Minibinder designs against a MarR family regulator

The target was a MarR family winged helix-turn-helix transcriptional regulator from Pseudonocardiaceae.

Target sequence: MVEKTTEVPATPGTARPHQRGGATFLLTQLGTHAADRFAARTAELGVSPPQIGLLWWLRQSPGQSQQALARQFNIQPSRVVTFVDELEEQGLAVRGKDPYDRRVRTVSLTERGERTIDAVGRAMGEHEDEITAPLSADERQVLVELLGRLAEHAELGSGVHPGYRNLSPKHGR

Starting binder sequence: SSPILRRAISILRSALETDSKNVLIAAMIEIMYLYDDDRFIAAALNDEEVDEDDADDVEELKRLMKEFLRKYLRVMMNQ

No binding experiments support these results; every structure and outcome is a computed prediction.

The first design combined Ser14→Asp, Asp36→Ile and Leu69→Ala in the binder and was strongly disfavored by the calculation. Asp14 gained a hydrogen bond to the backbone of target Ser158, and Ile36 settled against target Asp118 and Gly121. However, where Leu69 had reached the target's Trp56 and Trp57, alanine reached only Trp57. The binder shifted, and its Ile25 left target Phe38. Lost hydrophobic cover over the tryptophans is a plausible cause, though the substitutions were not separated. The starting sequence remained the working design.

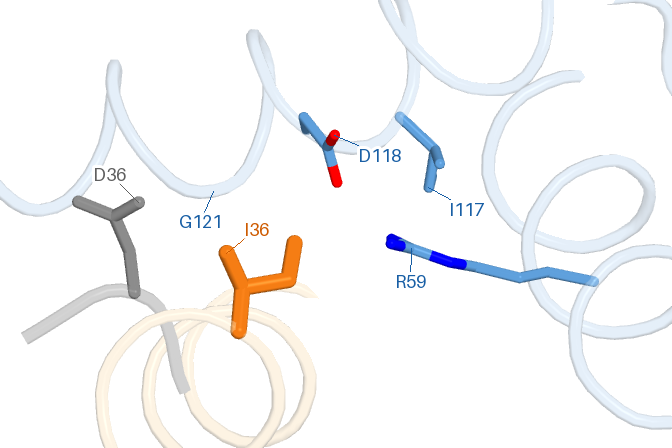
Asp36→Ile near target Ile117, Asp118 and Gly121, with the old side chain gray, the new one orange and target residues blue. These views use one predicted model apiece and draw its polar contacts as dashes; some don't hold up in repeat predictions, and the text doesn't count them.

Tyr33→Gln, in the binder's second helix, ranked about the same and was not kept. Tyrosine had lain against target Met124 and Gly125, while glutamine retained only Gly125. An aromatic ring therefore seemed dispensable here.

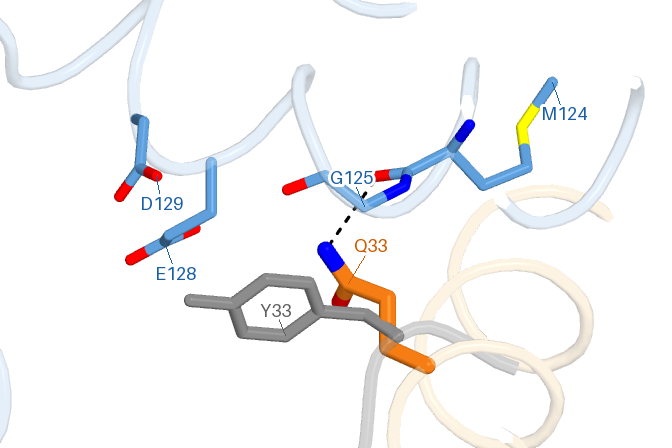
Tyr33→Gln beside target Met124 and Gly125.

Asn46→Ser left the modelled interaction essentially unchanged. This third-helix asparagine had only grazed target Gln60, and the shorter serine made no lasting contact, so there was probably little to lose. Binder Met76 picked up target Pro49 without evident benefit, and Asn46 stayed.

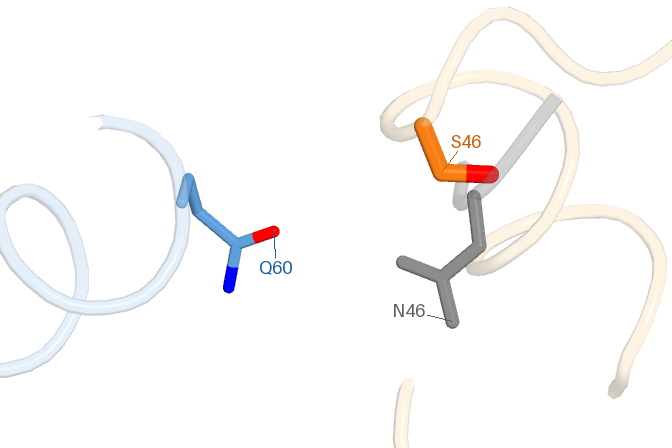
Asn46→Ser near target Gln60.

With Arg13→Ile and Gln79→Met, the binder was predicted to bind about as well as before. Isoleucine brushed target Gly159 and His161, where arginine had made no stable contact, while methionine gave up the terminal glutamine's faint contact with target Arg79. Both positions appeared peripheral, and neither substitution was adopted.

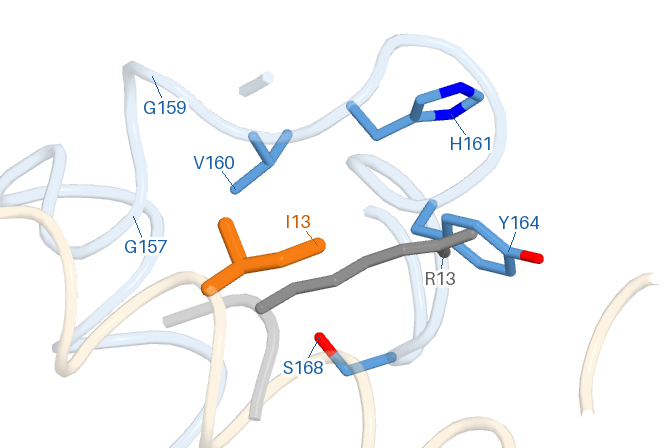
Arg13→Ile near target Gly159 and His161.

The next design carried Asn46→Gly, Arg74→Ile and Met76→Val. It ranked far worse and was dropped. Gly46 lost the faint contact with target Gln60, position 74 traded target Ile75 for Phe73, and Val76 met target Pro49 as well as the Pro50 that methionine had touched. Binder Tyr35 gained a hydrogen bond to target Arg59, but binder Met77 lost target Leu54. These exchanges do not clearly explain so large a decline. Glycine and the β-branched valine and isoleucine all favor helices less than the residues they replaced, which may have contributed.

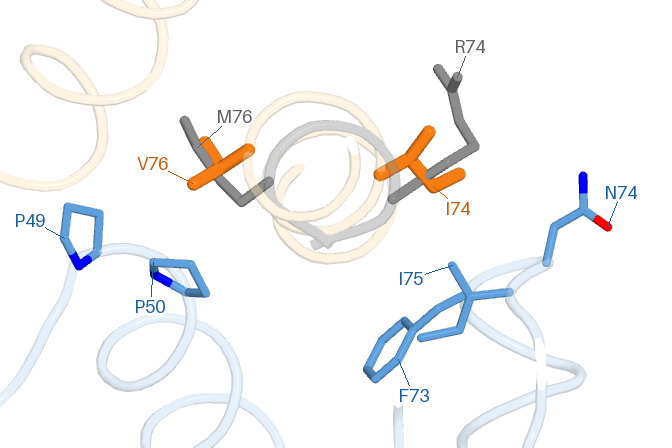
Met76→Val and Arg74→Ile near target Pro49, Pro50, Phe73 and Ile75.

When Met77→Phe was paired with Asn78→Glu, the modelled interaction got weaker. Met77, at the end of the binder's fourth helix, had nestled among target Leu54, Ile75 and Phe83. Phenylalanine kept the latter two and a backbone hydrogen bond to target Arg79, but exchanged Leu54 for Pro50. Glu78 only skimmed Arg79, whereas asparagine had also skimmed Ile75. Flexible methionine may fit this hydrophobic hollow better than a rigid ring, although the glutamate could share responsibility. Neither was retained.

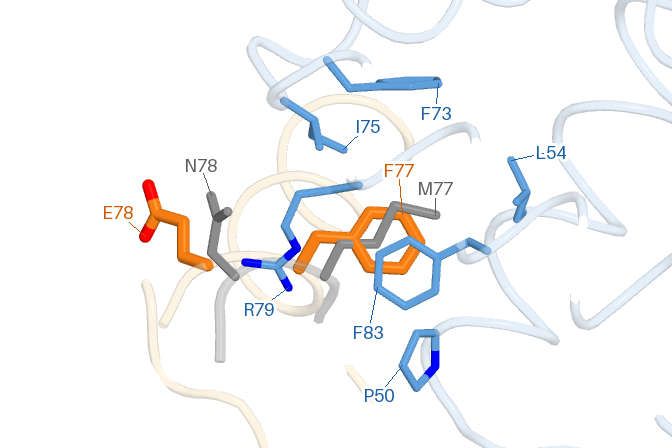
Met77→Phe and Asn78→Glu with target Pro50, Leu54, Ile75, Arg79 and Phe83.

Asp57→Tyr was neither favored nor disfavored by the calculation. The aspartate had no persistent partner, and the larger tyrosine reached target Leu167. This added contact near the target's C-terminus apparently counted for little, and it was not carried forward.

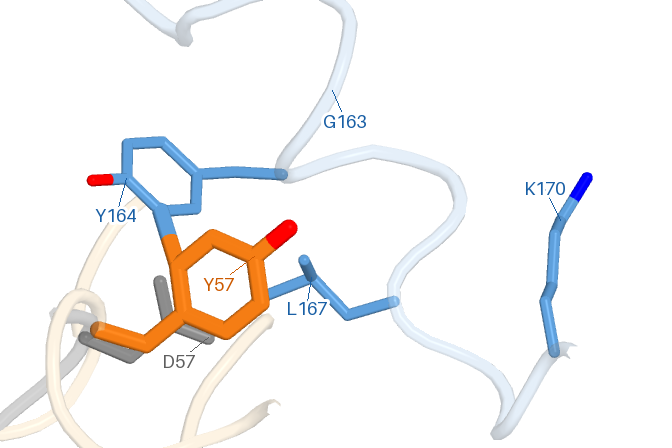
Asp57→Tyr near target Tyr164 and Leu167.

Asp54→Asn made no appreciable difference to the ranking. Neither side chain engaged the target from this spot in the fourth helix, consistent with its charge being unimportant. The working design was still the starting sequence.

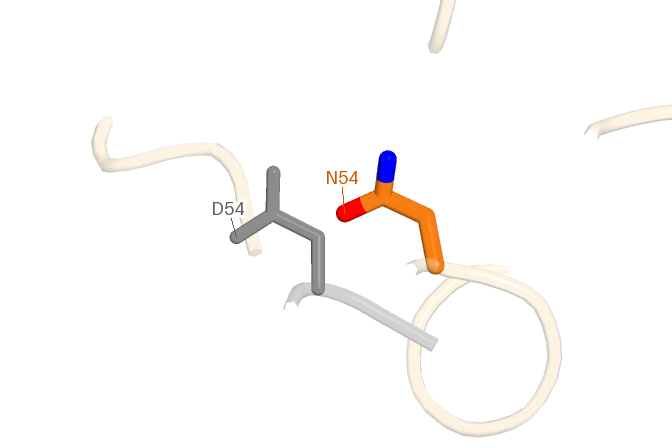
Asp54→Asn, with no target residue close enough to be drawn.

A design with Ile25→Phe and Leu34→Met was predicted to bind better and became the working design. In the second helix, Ile25 had rested on target Phe38 and Pro49; phenylalanine kept both and extended to Ile52. Position 34 stayed clear of the target with either residue, and binder Leu69 lost target Trp57. Fuller occupation of a hydrophobic patch by the aromatic ring is the likeliest explanation, though Phe25 was not tested apart from Met34.

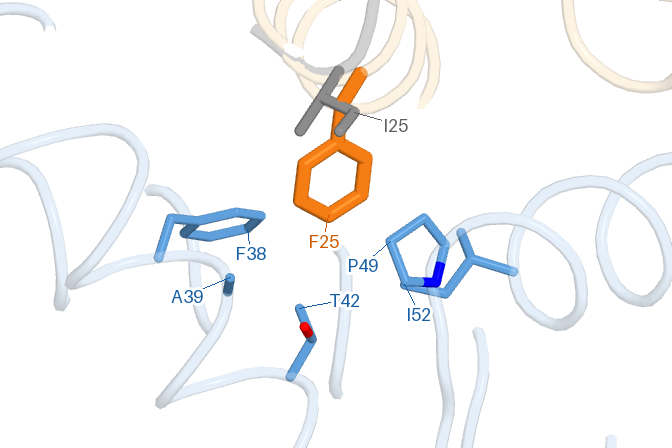
Ile25→Phe among target Phe38, Pro49 and Ile52.

Ser10→Leu, Phe25→Ala and Leu69→Phe together made the modelled interaction much weaker and were discarded. Leu10 met target Gly157, where serine had grazed Ser158, and Phe69 added target Trp57 and Phe73 to leucine's Trp56. Alanine at 25, however, lost all hold on target Phe38, Pro49 and Ile52. The binder moved, gaining scattered contacts while its Met77 lost target Leu54. Emptying the patch at position 25 probably hurt, but the bulkier Phe69 could also have displaced the binder.

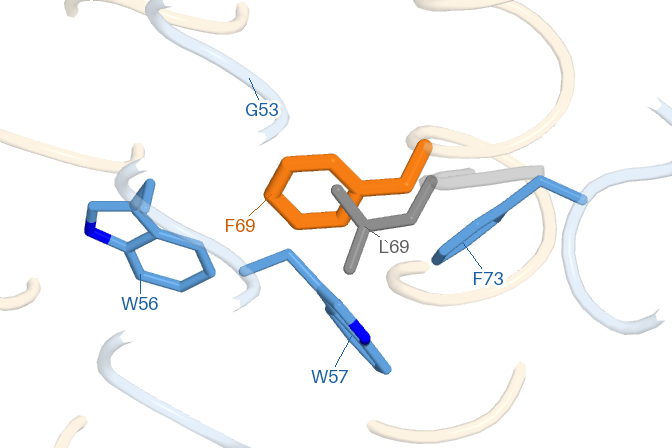
Leu69→Phe beside target Gly53, Trp56, Trp57 and Phe73.

Lys66→Val ranked level with the working design and was left out. Lysine had made no regular contact, and valine came only lightly against target Trp57, Gln72 and Phe73. Changes elsewhere were mixed: binder Tyr35 formed a hydrogen bond to target Gln60 and binder Asp36 moved away from the like charge of target Asp118, but binder Met77 slipped off target Leu54.

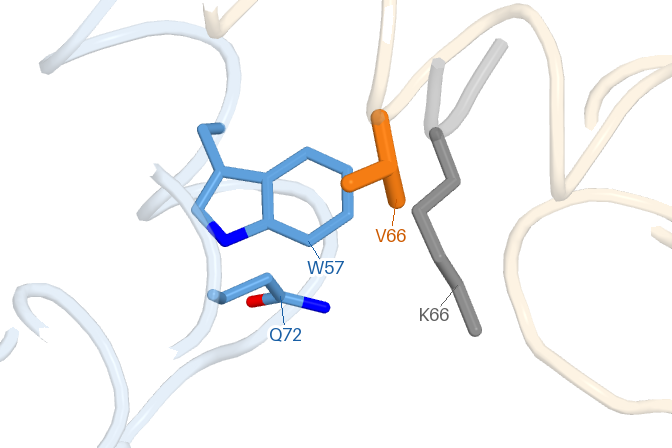
Lys66→Val near target Trp57 and Gln72.

Predicted binding held steady with Asn22→Ala and Met76→Phe. Alanine gave up a marginal contact with target Ala35, while phenylalanine covered target Pro49 and Pro50, where methionine had covered Pro50. Binder Leu45 also reached target Trp56. The proline surface seemed to accept a ring without rewarding it, and the pair was not adopted.

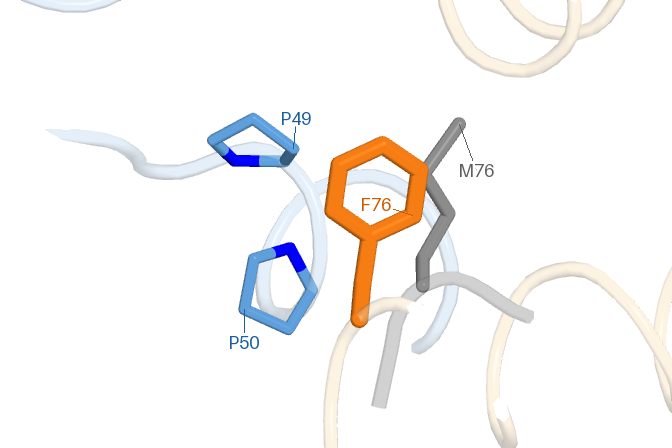
Met76→Phe against target Pro49 and Pro50.

The calculation was indifferent to Arg70→Lys. Arginine lay against target Phe73, and lysine touched both Phe73 and Gln72. Each offers a long aliphatic stem with a positive tip, which may explain their interchangeability. Arg70 was retained.

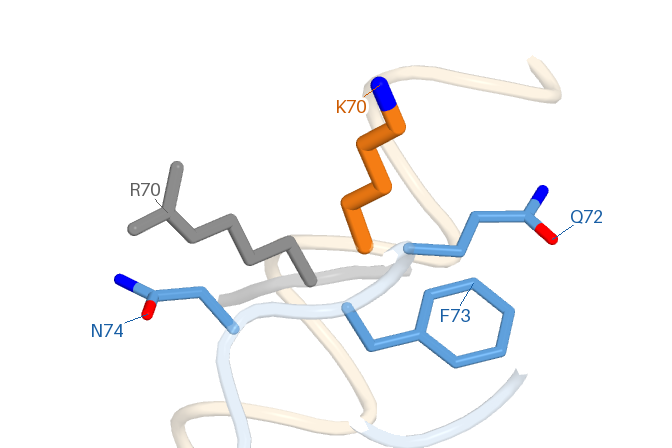
Arg70→Lys beside target Gln72 and Phe73.

Asp36→Glu also ranked about the same. The longer side chain made contact with target Asp118 but still placed one negative charge beside another, and binder Leu69 regained target Trp57. Any benefit from these contacts was too small to register, so the working design kept aspartate.

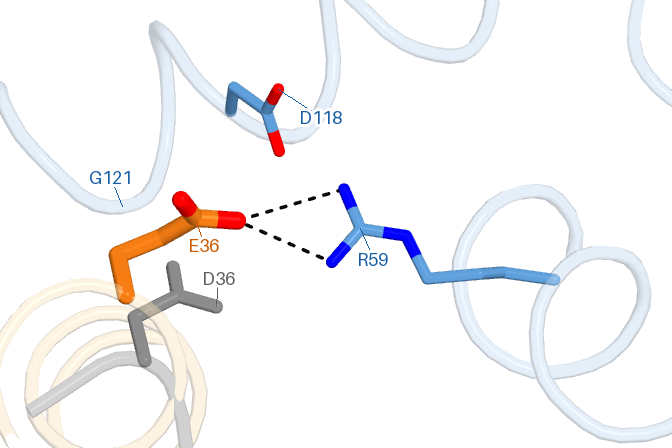
Asp36→Glu near target Arg59, Asp118 and Gly121.

Asp37→Arg was favored by the calculation and joined the working design. Aspartate had made no sustained contact, and arginine merely brushed target Gly125, so direct contact explains little. Around it, binder Leu45 reached target Trp56, binder Leu69 added target Gly53 and Trp57, and binder Asp36 no longer sat close to target Asp118. Reversing a charge on an acidic stretch of the binder may have helped it settle against a target helix that is itself acidic. No salt bridge appeared, however, and several of the same adjustments had occurred earlier without improvement.

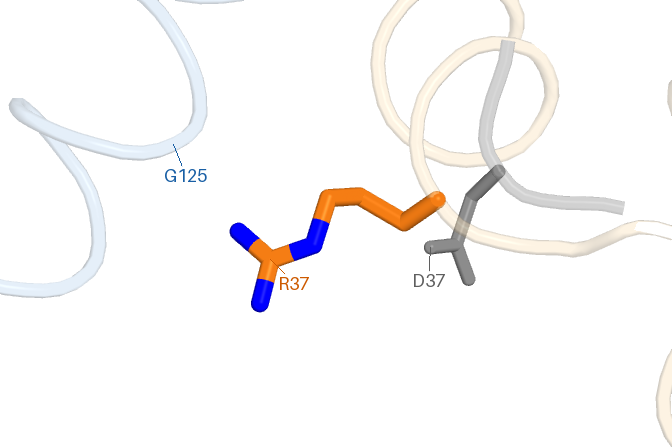
Asp37→Arg near target Gly125.

The combination of Ile4→Ala, Arg7→Ser and Ile29→Gly ranked better, and all three were carried forward. Positions 4 and 7, in the first helix, had no stable target contact before or after. Ile29 had pressed against target Phe38 and Met124, which glycine scarcely reached. Neighboring binder Glu30 now met Met124, while binder Arg74 lost target Phe73 and the like-charge pairing of binder Asp36 with target Asp118 returned. Removing bulk may have let the second helix seat more comfortably, but the contacts do not establish this, and no single substitution can be credited.

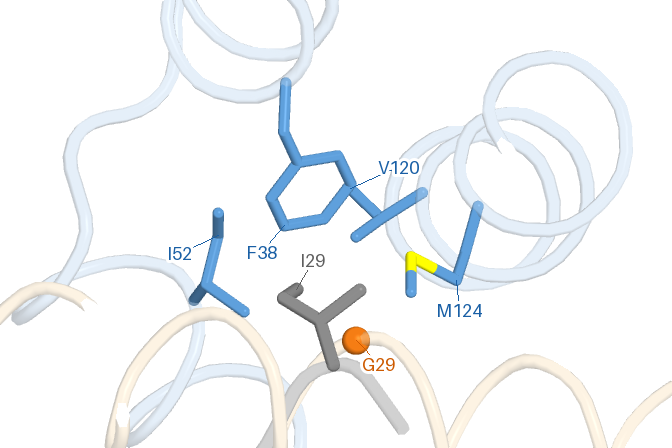
Ile29→Gly facing target Phe38 and Met124.

Pro3→Ile, Ser14→Thr and Leu73→Ile produced no clear change in predicted binding and were set aside. Position 3 remained away from the target, Thr14 firmed up serine's light contact with target Gly157, and Ile73 preserved leucine's contacts with target Gly53 and Phe73. The binder shifted, with gains such as its Phe25 reaching target Ala39 and losses such as its Leu45 leaving target Trp56. These may have roughly canceled.

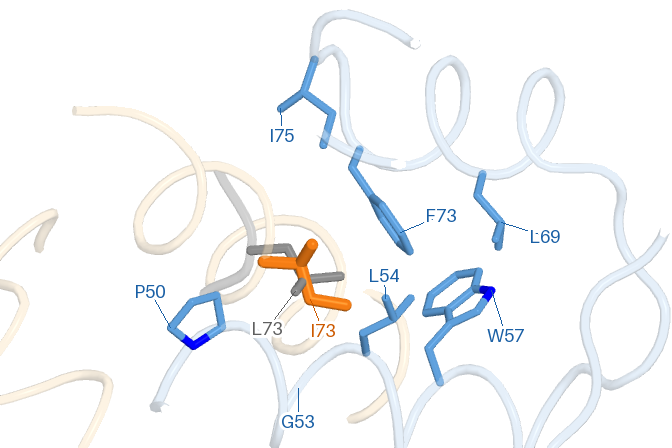
Leu73→Ile among target Gly53, Leu54 and Phe73.

A design bearing Lys66→Val, Tyr72→Phe and Met76→Leu was predicted to bind worse and was not kept. Val66 met target Trp57 where lysine had no partner, and Leu76 matched methionine's contacts with target Pro49 and Pro50. Phe72 still lay over target Pro49 and Gly53 but lacked the hydroxyl that had bonded to the Pro49 backbone. Binder Leu73 gained target Pro50, and binder Leu69 lost target Gly53. Since Val66 alone had been neutral in an earlier design, the missing hydrogen bond is the leading suspect, although it was not isolated.

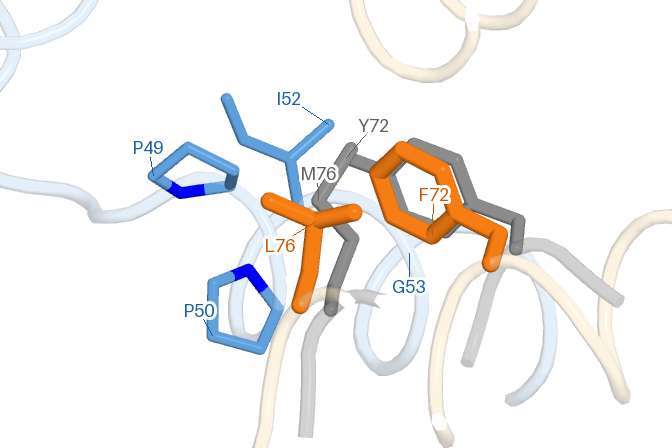
Tyr72→Phe and Met76→Leu beside target Pro49, Pro50 and Gly53.

The best design overall carried Ile4→Ala, Arg7→Ser, Ile25→Phe, Ile29→Gly, Leu34→Met and Asp37→Arg. It ranked far better than the start, and its interface was predicted with confidence.

Best binder sequence: SSPALRSAISILRSALETDSKNVLFAAMGEIMYMYDRDRFIAAALNDEEVDEDDADDVEELKRLMKEFLRKYLRVMMNQ

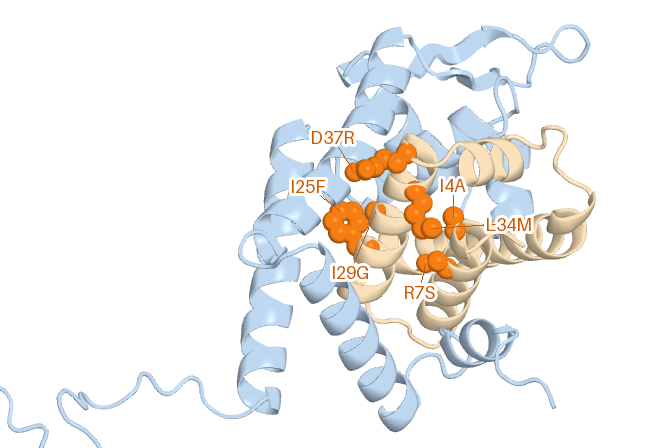
The whole final complex, with the target pale blue, the binder pale orange and side chains that differ from the start as orange spheres.

For this target, the predictions favor a mostly hydrophobic interface carried by the binder's second and fourth helices. Position 25 appears to want a large aromatic side chain against target Phe38, Thr42, Pro49 and Ile52, while nearby position 29 can be as small as glycine. Binder Met32 occupies the space among target Ile52, Trp56, Ile117 and Val120, and binder Met28, Tyr35, Leu45 and Met65 also surround Trp56, though none of these was varied. On the fourth helix, the favored arrangement has leucine at 69 over the target tryptophans, tyrosine at 72 bonding to the target Pro49 backbone, a branched aliphatic residue at 73, and flexible methionine at 77 among target Leu54, Ile75 and Phe83. Arginine is preferred to aspartate at binder position 37, and either arginine or lysine serves at 70.

The predictions argue against alanine at binder positions 25 or 69, removing the Tyr72 hydroxyl, placing a ring at 77, and adding several poor helix formers together, though each warning comes from combined substitutions. Extra contacts at the margins, as at binder positions 13 and 57, brought no predicted gain.